Q: The target is the replication restart protein PriB: MTNRLELSGVIAKDPKRSQSPAGVPHCHFVLEHRSYQREADLPRQVYCYINVVSSGKGLQVLTQDLAVGVHTKVAGFISYQTGRNGIGKLVLHADHIEIICSGD

The starting design is a nanobody: QVQLVESGGALVQPGGSLRLSCAASGFTFSILADSWYRQAPGKEREWVAAISHSLDIPSYEDSVKGRFTISRDDARNTVYLQMNSLKPEDTAVYYCARVAKRRGKITRYWGQGTQVTVSS

Co-folded model of the target and the binder:
């Protein structure tokens, strides 16, 4: 079953870093996406937030320096996860993170 | 050599306003983001506001939304934090931070801080 999402945006809140009991590092952040798309031949301004988690030492080299305001492209799979407060949220489990540089 | 220098910290009364400046120099490589952090006595440094360089999109911590405004003047290589409706809990040392990419390495640079005190 295919489950692949790719999204670019700006890190909108200070990333939070943690470690599982087994020692697996995690980086949690929120990606804010704004774009102009076309739907049914009409222009549409699109805005969304998505929760991102990056897990494992392979991605830690990149995520250790992520900060609010950094423009990134993220790819991975999505899942619905219920938090401690019982409120569920859509989470993008990243396996690819690319920092986008522009504005020279 | 790169440098970030904050200025504009002062003693102000509750409800007052203050504008902080962060002058940047020596950055000859890609800038990703500029931000403000603050640290109150006995507390951890916390993020306050940030602005993306590529998209010029500001972000704010919830407790300062509507009161603080971050902005950037590229001609002067300066980042500002306009603080309105100041409260005693805004008392802290305010730090400017810049994230930049050089030869594929991302580095966070810090200023030395400027003191903001809000008291009657």
């Amino acid at each position: 079953m295919t489950n692949r999402l790719e999204l670019s945006g700006v890190i909108a809140k200070d990333p939070k870093r943690s470690q599982s009991p087994a020692g697996v590092p995690h980086c949690h952040f929120v990606l804010e996406h704004r774009s102009y798309q076309r739907e049914a031949d009409l222009p549409r301004q699109v805005y969304c937030y998505i929760n991102v988690v990056s897990s494992g030492k392979g991605l830690q080299v990149l995520t250790q320096d992520l900060a609010v305001g950094v423009h990134t492209k993220v790819a991975g799979f999505i899942s619905y996860q219920t938090g401690r407060n019982g409120i569920g949220k859509l989470v993008l489990h990243a396996d690819h993170i690319e920092i986008i540089c522009s504005g020279d | 050599q790169v440098q970030l220098v904050e200025s504009g910290g002062a003693l102000v009364q509750p409800g007052g306003s203050l504008r902080l400046s962060c002058a940047a120099s020596g950055f000859t490589f890609s800038i990703l983001a500029d931000s403000w952090y603050r640290q109150a006595p006995g507390k951890e440094r916390e993020w306050v506001a940030a602005i993306s360089h590529s998209l010029d999109i500001p972000s704010y911590e919830d407790s300062v939304k509507g009161r603080f405004t971050i902005s950037r003047d590229d001609a002067r290589n300066t980042v500002y934090l306009q603080m309105n409706s100041l409260k005693p809990e805004d008392t802290a040392v305010y730090y400017c931070a810049r994230v930049a990419k050089r030869r594929g390495k991302i580095t966070r640079y810090w200023g030395q801080g400027t003191q903001v005190t809000v008291s009657s």

How does it sit on the target?

A: Everything said here about structure and binding is computed rather than measured. Residues are numbered sequentially along each chain, without an antibody scheme.

The nanobody gathers around target Val68, Gly69 and Val70, using Leu32 and Ala33 of CDR1, Ala50 and Ser52 of CDR2, and framework Trp47. CDR2 also reaches target Val10, His71 and Ser102. In CDR3, Lys101 rests against target Cys101, Ile106 meets target Asp65 and Ile99, and Arg108 hydrogen-bonds to the backbone of target Leu66.

Q: What does Ser52Asp in CDR2 do?

A: It underperforms in silico, so the starting design remains the parent sequence. Binder Ser52 lies against target Val10 and Gly69 and hydrogen-bonds to the Gly69 backbone. With aspartate, the nanobody cannot be placed reliably. A negative charge may be hard to accommodate beside a valine and a backbone carbonyl.

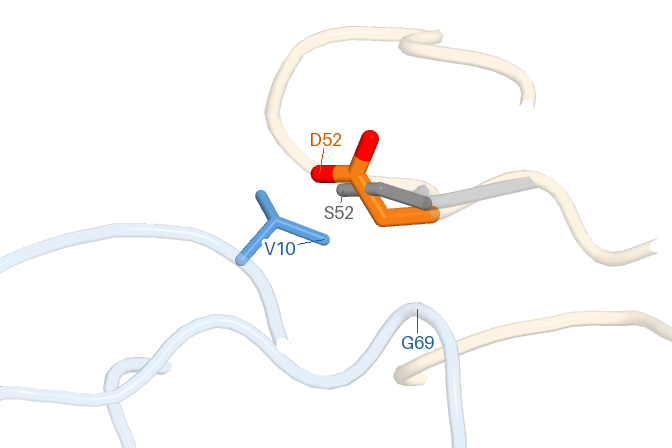
Ser52Asp is overlaid on the parent's pose, with the old side chain gray, the new one orange, and target Val10 and Gly69 blue. Here and below, any dashes link polar atoms that lie close in one sampled model; the discussion ignores those that don't recur across predictions.

Q: And Ala33Val, in CDR1?

A: Computed binding goes up, and this variant becomes the parent sequence. Alanine touches only target Gly69, while valine also reaches Val70, probably filling spare nonpolar space. Elsewhere, binder Ile106 gains target Leu62, although binder Leu32, Trp47 and Ser52 lose touch with target Val70, Lys13 and Val10, respectively.

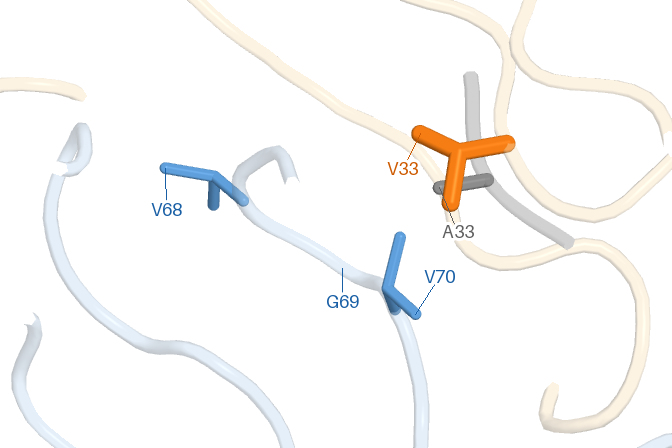
Ala33Val is shown beside target Val68, Gly69 and Val70.

Q: What about Leu32Ile in CDR1 together with Ser52Asn in CDR2?

A: The pair outperforms the parent sequence in silico, and both are carried forward. Binder Ile32 keeps the contact with target Cys101 and recovers Val70. Binder Asn52 no longer packs against target Gly69 but preserves the hydrogen bond to its backbone, without aspartate's charge. Binder Ser54 also gains a hydrogen bond to target Ser102. Since the substitutions come together, neither can be credited alone.

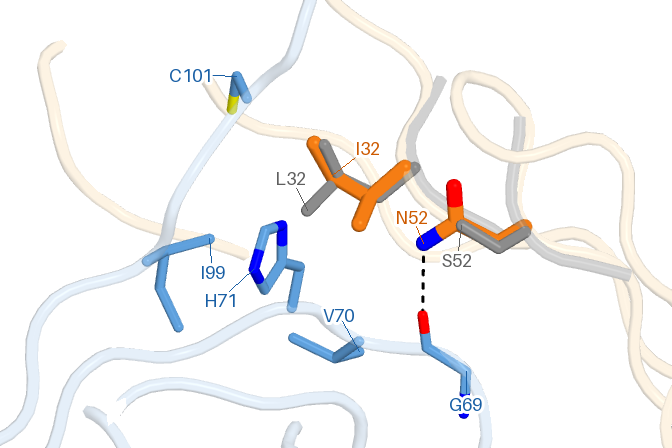
Leu32Ile and Ser52Asn appear with target Gly69, Val70, His71, Ile99 and Cys101.

Q: What happens if Val33Ala now restores the original CDR1 alanine?

A: Computed binding goes down sharply, and Val33 stays. The parent's valine covers target Gly69 and Val70, whereas the alanine variant has no dependable pose. The starting design does dock with alanine, which suggests that valine's bulk matters more once binder Ile32 and Asn52 are present.

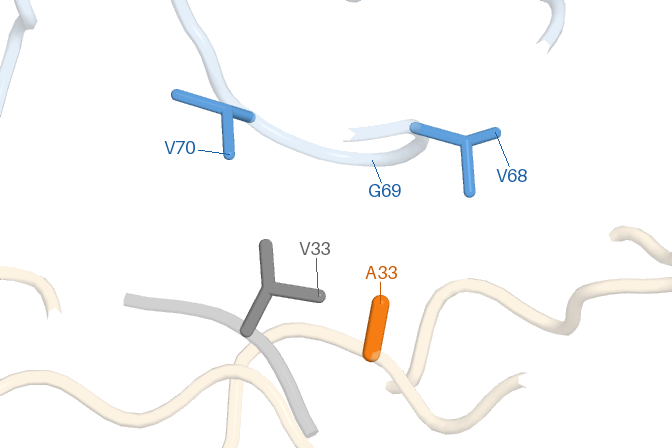
Val33Ala is drawn with target Val68, Gly69 and Val70.

Q: How does Arg108Gly in CDR3 fare?

A: It is computed to be strongly unfavorable and is dropped. In the parent, binder Arg108 lies along target Asp65 and hydrogen-bonds to the backbone of target Gln64. Glycine retains only a main-chain hydrogen bond to Asp65, and binder Ile106 loses target Leu66. The arginine's hold on this short helix seems to outweigh any repulsion from nearby target Arg17.

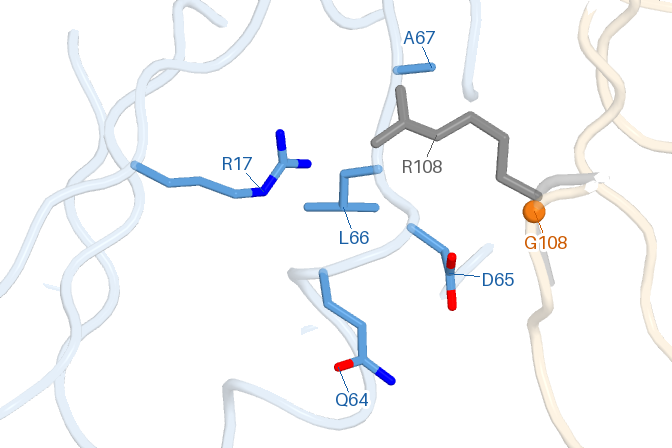
Arg108Gly is shown with target Arg17, Gln64, Asp65, Leu66 and Ala67.

Q: What comes of Ser54Phe in CDR2?

A: Computed binding is essentially unchanged, so serine stays. The hydrogen bond to target Ser102 gives way to ring packing against target Cys101, Ser102 and Asp104. The added surface on this loop may roughly repay the lost polar contact.

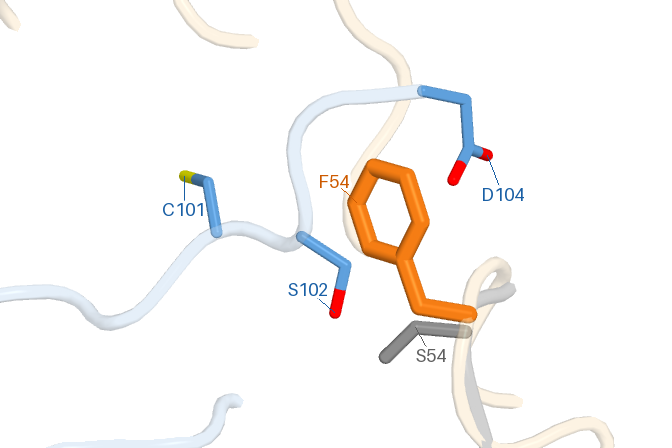
Ser54Phe appears beside target Cys101, Ser102 and Asp104.

Q: And reversing a CDR3 charge with Lys101Asp?

A: This variant underperforms in silico and is set aside. The binder's lysine rests on target Cys101, which the shorter aspartate hardly reaches. Binder Ser54 also loses its hydrogen bond to target Ser102, and binder Ile106 its contact with target Leu66. Lost reach is a plausible cause, perhaps compounded by putting an acid near target Asp104.

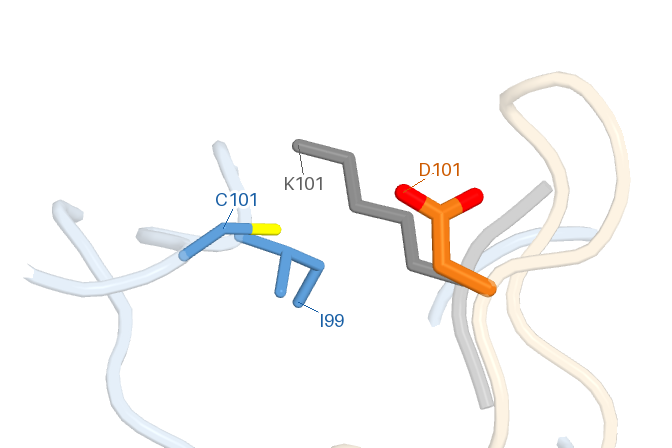
Lys101Asp is drawn with target Ile99 and Cys101.

Q: What is the effect of Ser59Arg in CDR2?

A: It is computed to be favorable and joins the parent sequence. Serine only grazes target Val68, while arginine packs against it and forms a salt bridge with target Glu32. Arginine appears to suit both neighbors, offering a hydrocarbon stem to the valine and a positive tip to the glutamate.

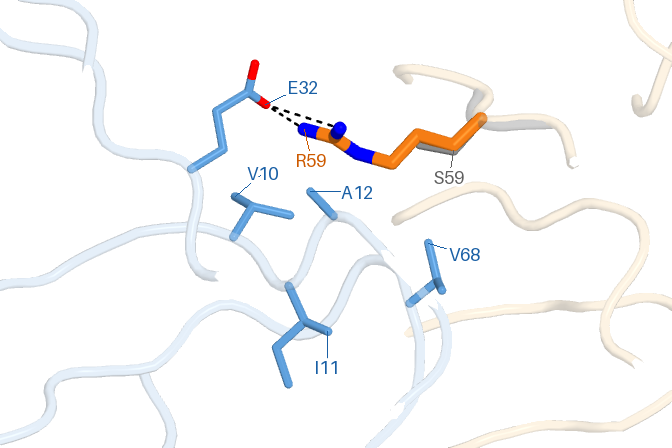
Ser59Arg is shown among target Val10, Ile11, Ala12, Glu32 and Val68.

Q: How about Val99Tyr in CDR3?

A: It underperforms by a wide margin in silico, so valine is retained. Binder Val99 sits just at the edge of contact with target Asp65, Ala67 and Val70. Tyrosine presses on Ala67, but binder Arg108 loses its hydrogen bonds to target Gln64 and Asp65. A new salt bridge from binder Asp62 to target Lys13 and packing of binder Asn52 on target Gly69 do not compensate. The large ring probably pushes CDR3 off the helix.

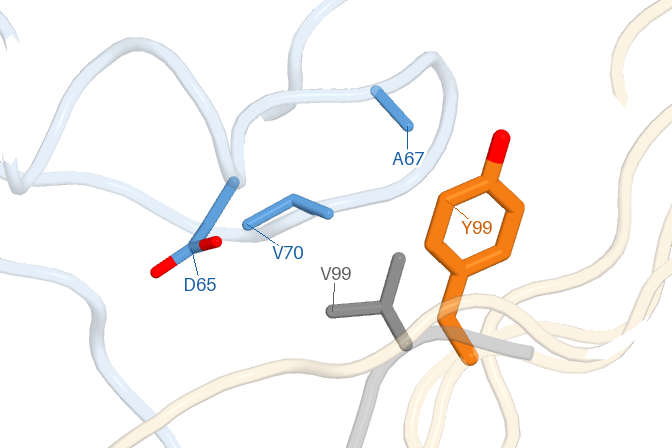
Val99Tyr appears with target Asp65, Ala67 and Val70.

Q: What does Leu55Ile in CDR2 give?

A: It is neutral in silico, and leucine remains. Either side chain merely brushes target Val10, so moving the branch point presumably has little to act on.

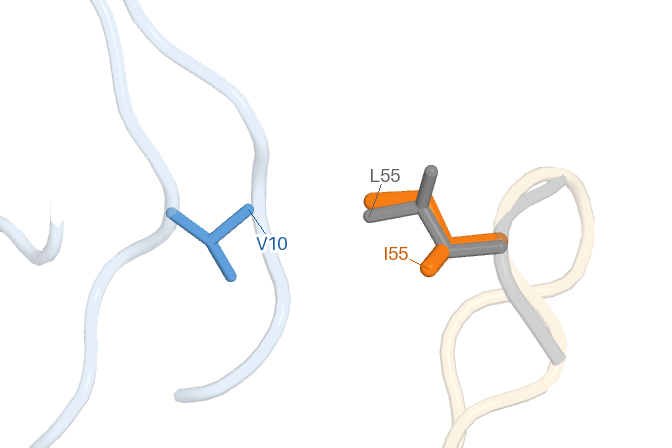
Leu55Ile is drawn next to target Val10.

Q: And Ser54Ile, in the same loop?

A: Computed binding stays about level, and the substitution is not adopted. Isoleucine leans on target Cys101 and Ser102 but gives up serine's hydrogen bond to Ser102. As with phenylalanine, this looks like an even trade.

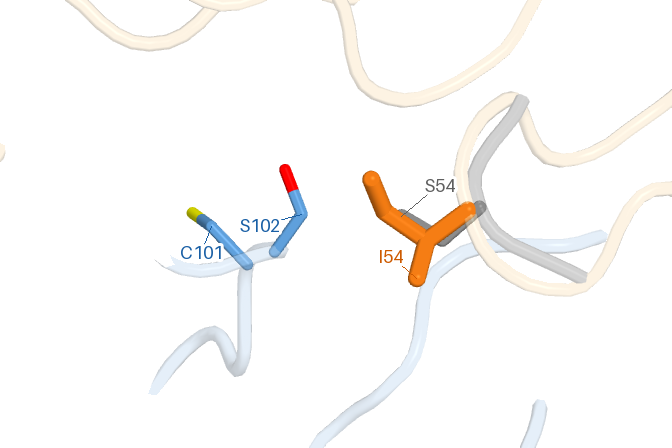
Ser54Ile is shown with target Cys101 and Ser102.

Q: What happens with Ile106Leu in CDR3?

A: Computed binding goes down, and the parent sequence keeps isoleucine. Binder Ile106 nestles among target Leu62, Asp65, Leu66 and Ile99, of which leucine holds only Ile99. Binder Arg108 also switches its hydrogen bond from the backbone of target Gln64 to that of Leu66. The two isomers are similarly hydrophobic, so shape is the likely difference.

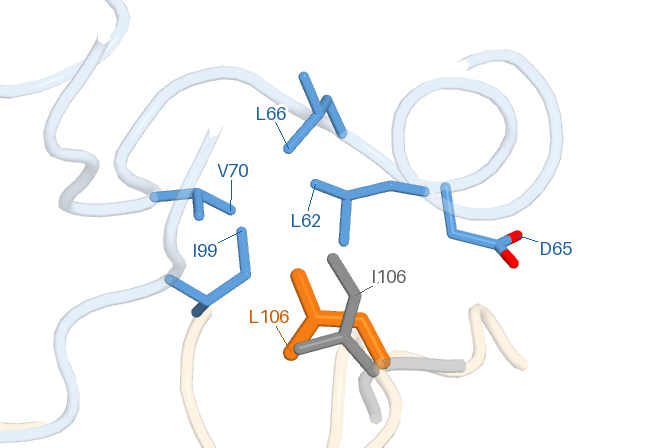
Ile106Leu appears among target Leu62, Asp65, Leu66, Val70 and Ile99.

Q: How does Val33Ser in CDR1 compare?

A: It is computed to be unfavorable and is not kept. Instead of covering target Gly69 and Val70, serine touches target Val68 and hydrogen-bonds to its backbone. The nanobody shifts, bringing its Tyr37 to target Asp14 and its Ile32 to target Gly69. Meanwhile, binder Trp47 and Arg59 leave target Val68, and binder Asn52 loses its bond to Gly69. The new polar contacts apparently fail to replace the central packing.

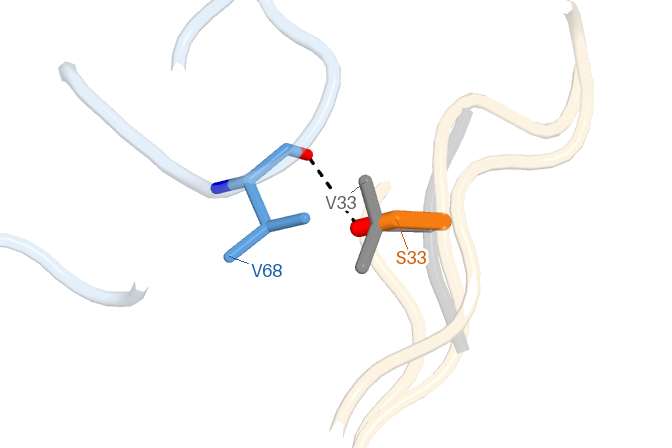
Val33Ser is shown with target Val68, with the parent binder superimposed on the variant's pose.

Q: What about Lys101His in CDR3?

A: It performs about as well as the parent sequence in silico, and lysine stays. In the current parent, binder Lys101 contacts target Cys101 and also forms a salt bridge with target Asp104. Histidine keeps only the Cys101 contact. Taken with the aspartate variant, this suggests that reaching the cysteine matters more than the salt bridge.

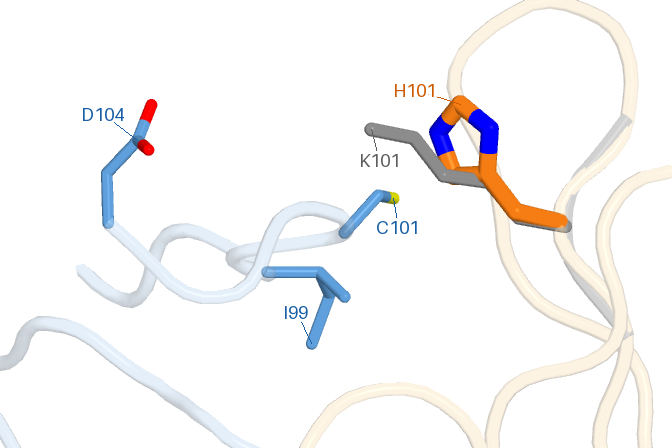
Lys101His is drawn beside target Ile99, Cys101 and Asp104.

Q: And Val33Tyr in CDR1 combined with Ile106Arg in CDR3?

A: Computed binding goes down steeply, and neither is retained. The parent's Val33 fits against target Gly69 and Val70, and its Ile106 against target Leu62, Asp65, Leu66 and Ile99. The variant yields no trustworthy pose to compare. Tyrosine may be too large, or arginine too polar for a mostly hydrophobic patch, but their effects cannot be separated.

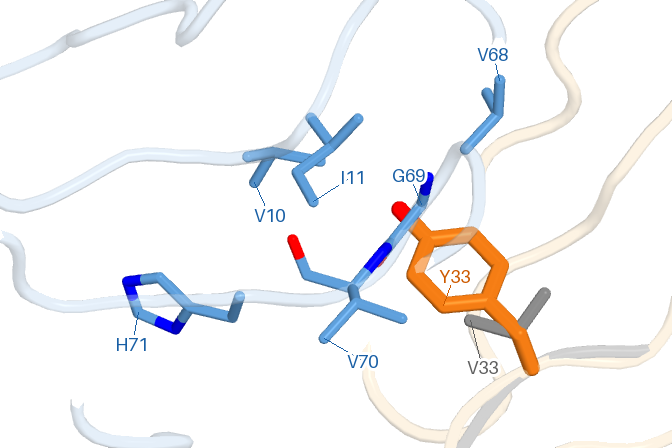
Val33Tyr is overlaid on the parent's pose near target Val10, Ile11, Val68, Gly69, Val70 and His71.

Q: What does Ser54Glu in CDR2 do?

A: It outperforms in silico and enters the parent sequence. Like serine, glutamate hydrogen-bonds to target Ser102, but it adds a bond to that residue's backbone and packs against target Cys101 and Ser102. It seems to combine the packing offered by phenylalanine and isoleucine with the polar contact they give up.

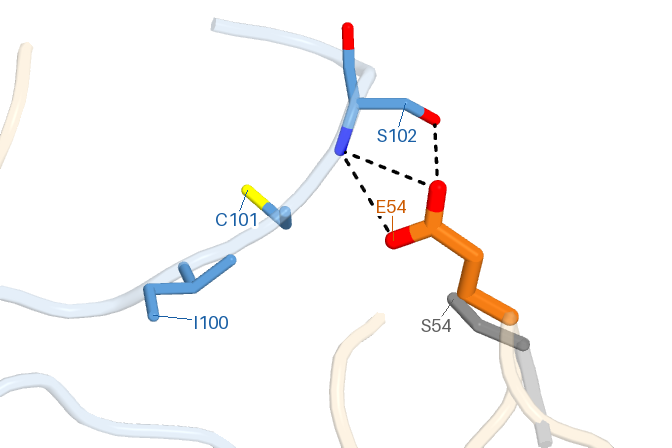
Ser54Glu appears with target Ile100, Cys101 and Ser102.

Q: Which design comes out best overall?

A: The one carrying Leu32Ile, Ala33Val, Ser52Asn, Ser54Glu and Ser59Arg. It far outperforms the starting design in silico, and its interface is predicted with confidence.

Its sequence is: QVQLVESGGALVQPGGSLRLSCAASGFTFSIIVDSWYRQAPGKEREWVAAINHELDIPRYEDSVKGRFTISRDDARNTVYLQMNSLKPEDTAVYYCARVAKRRGKITRYWGQGTQVTVSS

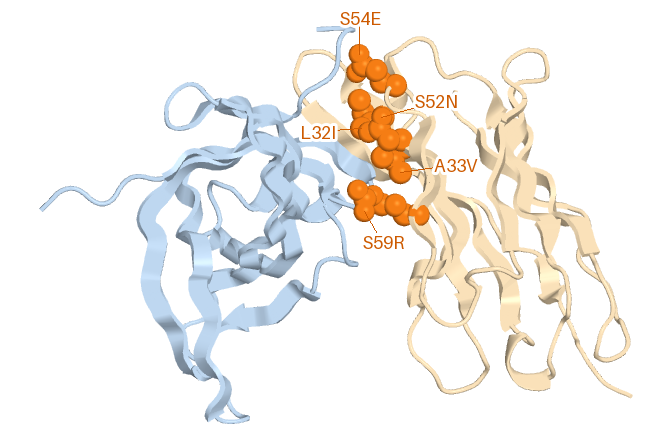
The whole final complex has the target in pale blue and the binder in pale orange, with side chains that differ from the start as orange spheres.

Q: What does this target want from a binder?

A: The predictions favor closely fitted, beta-branched hydrophobic side chains at the core: binder Val33 against target Gly69 and Val70, and binder Ile106 between the target's helix and its Ile99. Binder Ile32 and Asn52 are favored as a pair, supplying nonpolar packing and an uncharged hydrogen bond to target Gly69.

Around that core, they favor long side chains that both pack and make polar contacts: binder Arg108 at target Gln64 and Asp65, binder Arg59 at target Val68 and Glu32, and binder Glu54 at target Ser102. Binder position 101 appears to need enough reach to meet target Cys101, which lysine or histidine provides, while position 55 accepts leucine or isoleucine.

On the binder, the predictions argue against aspartate at 52 or 101, a smaller or polar residue at 33, leucine at 106, a bulky ring at 99, and removing the side chain at 108.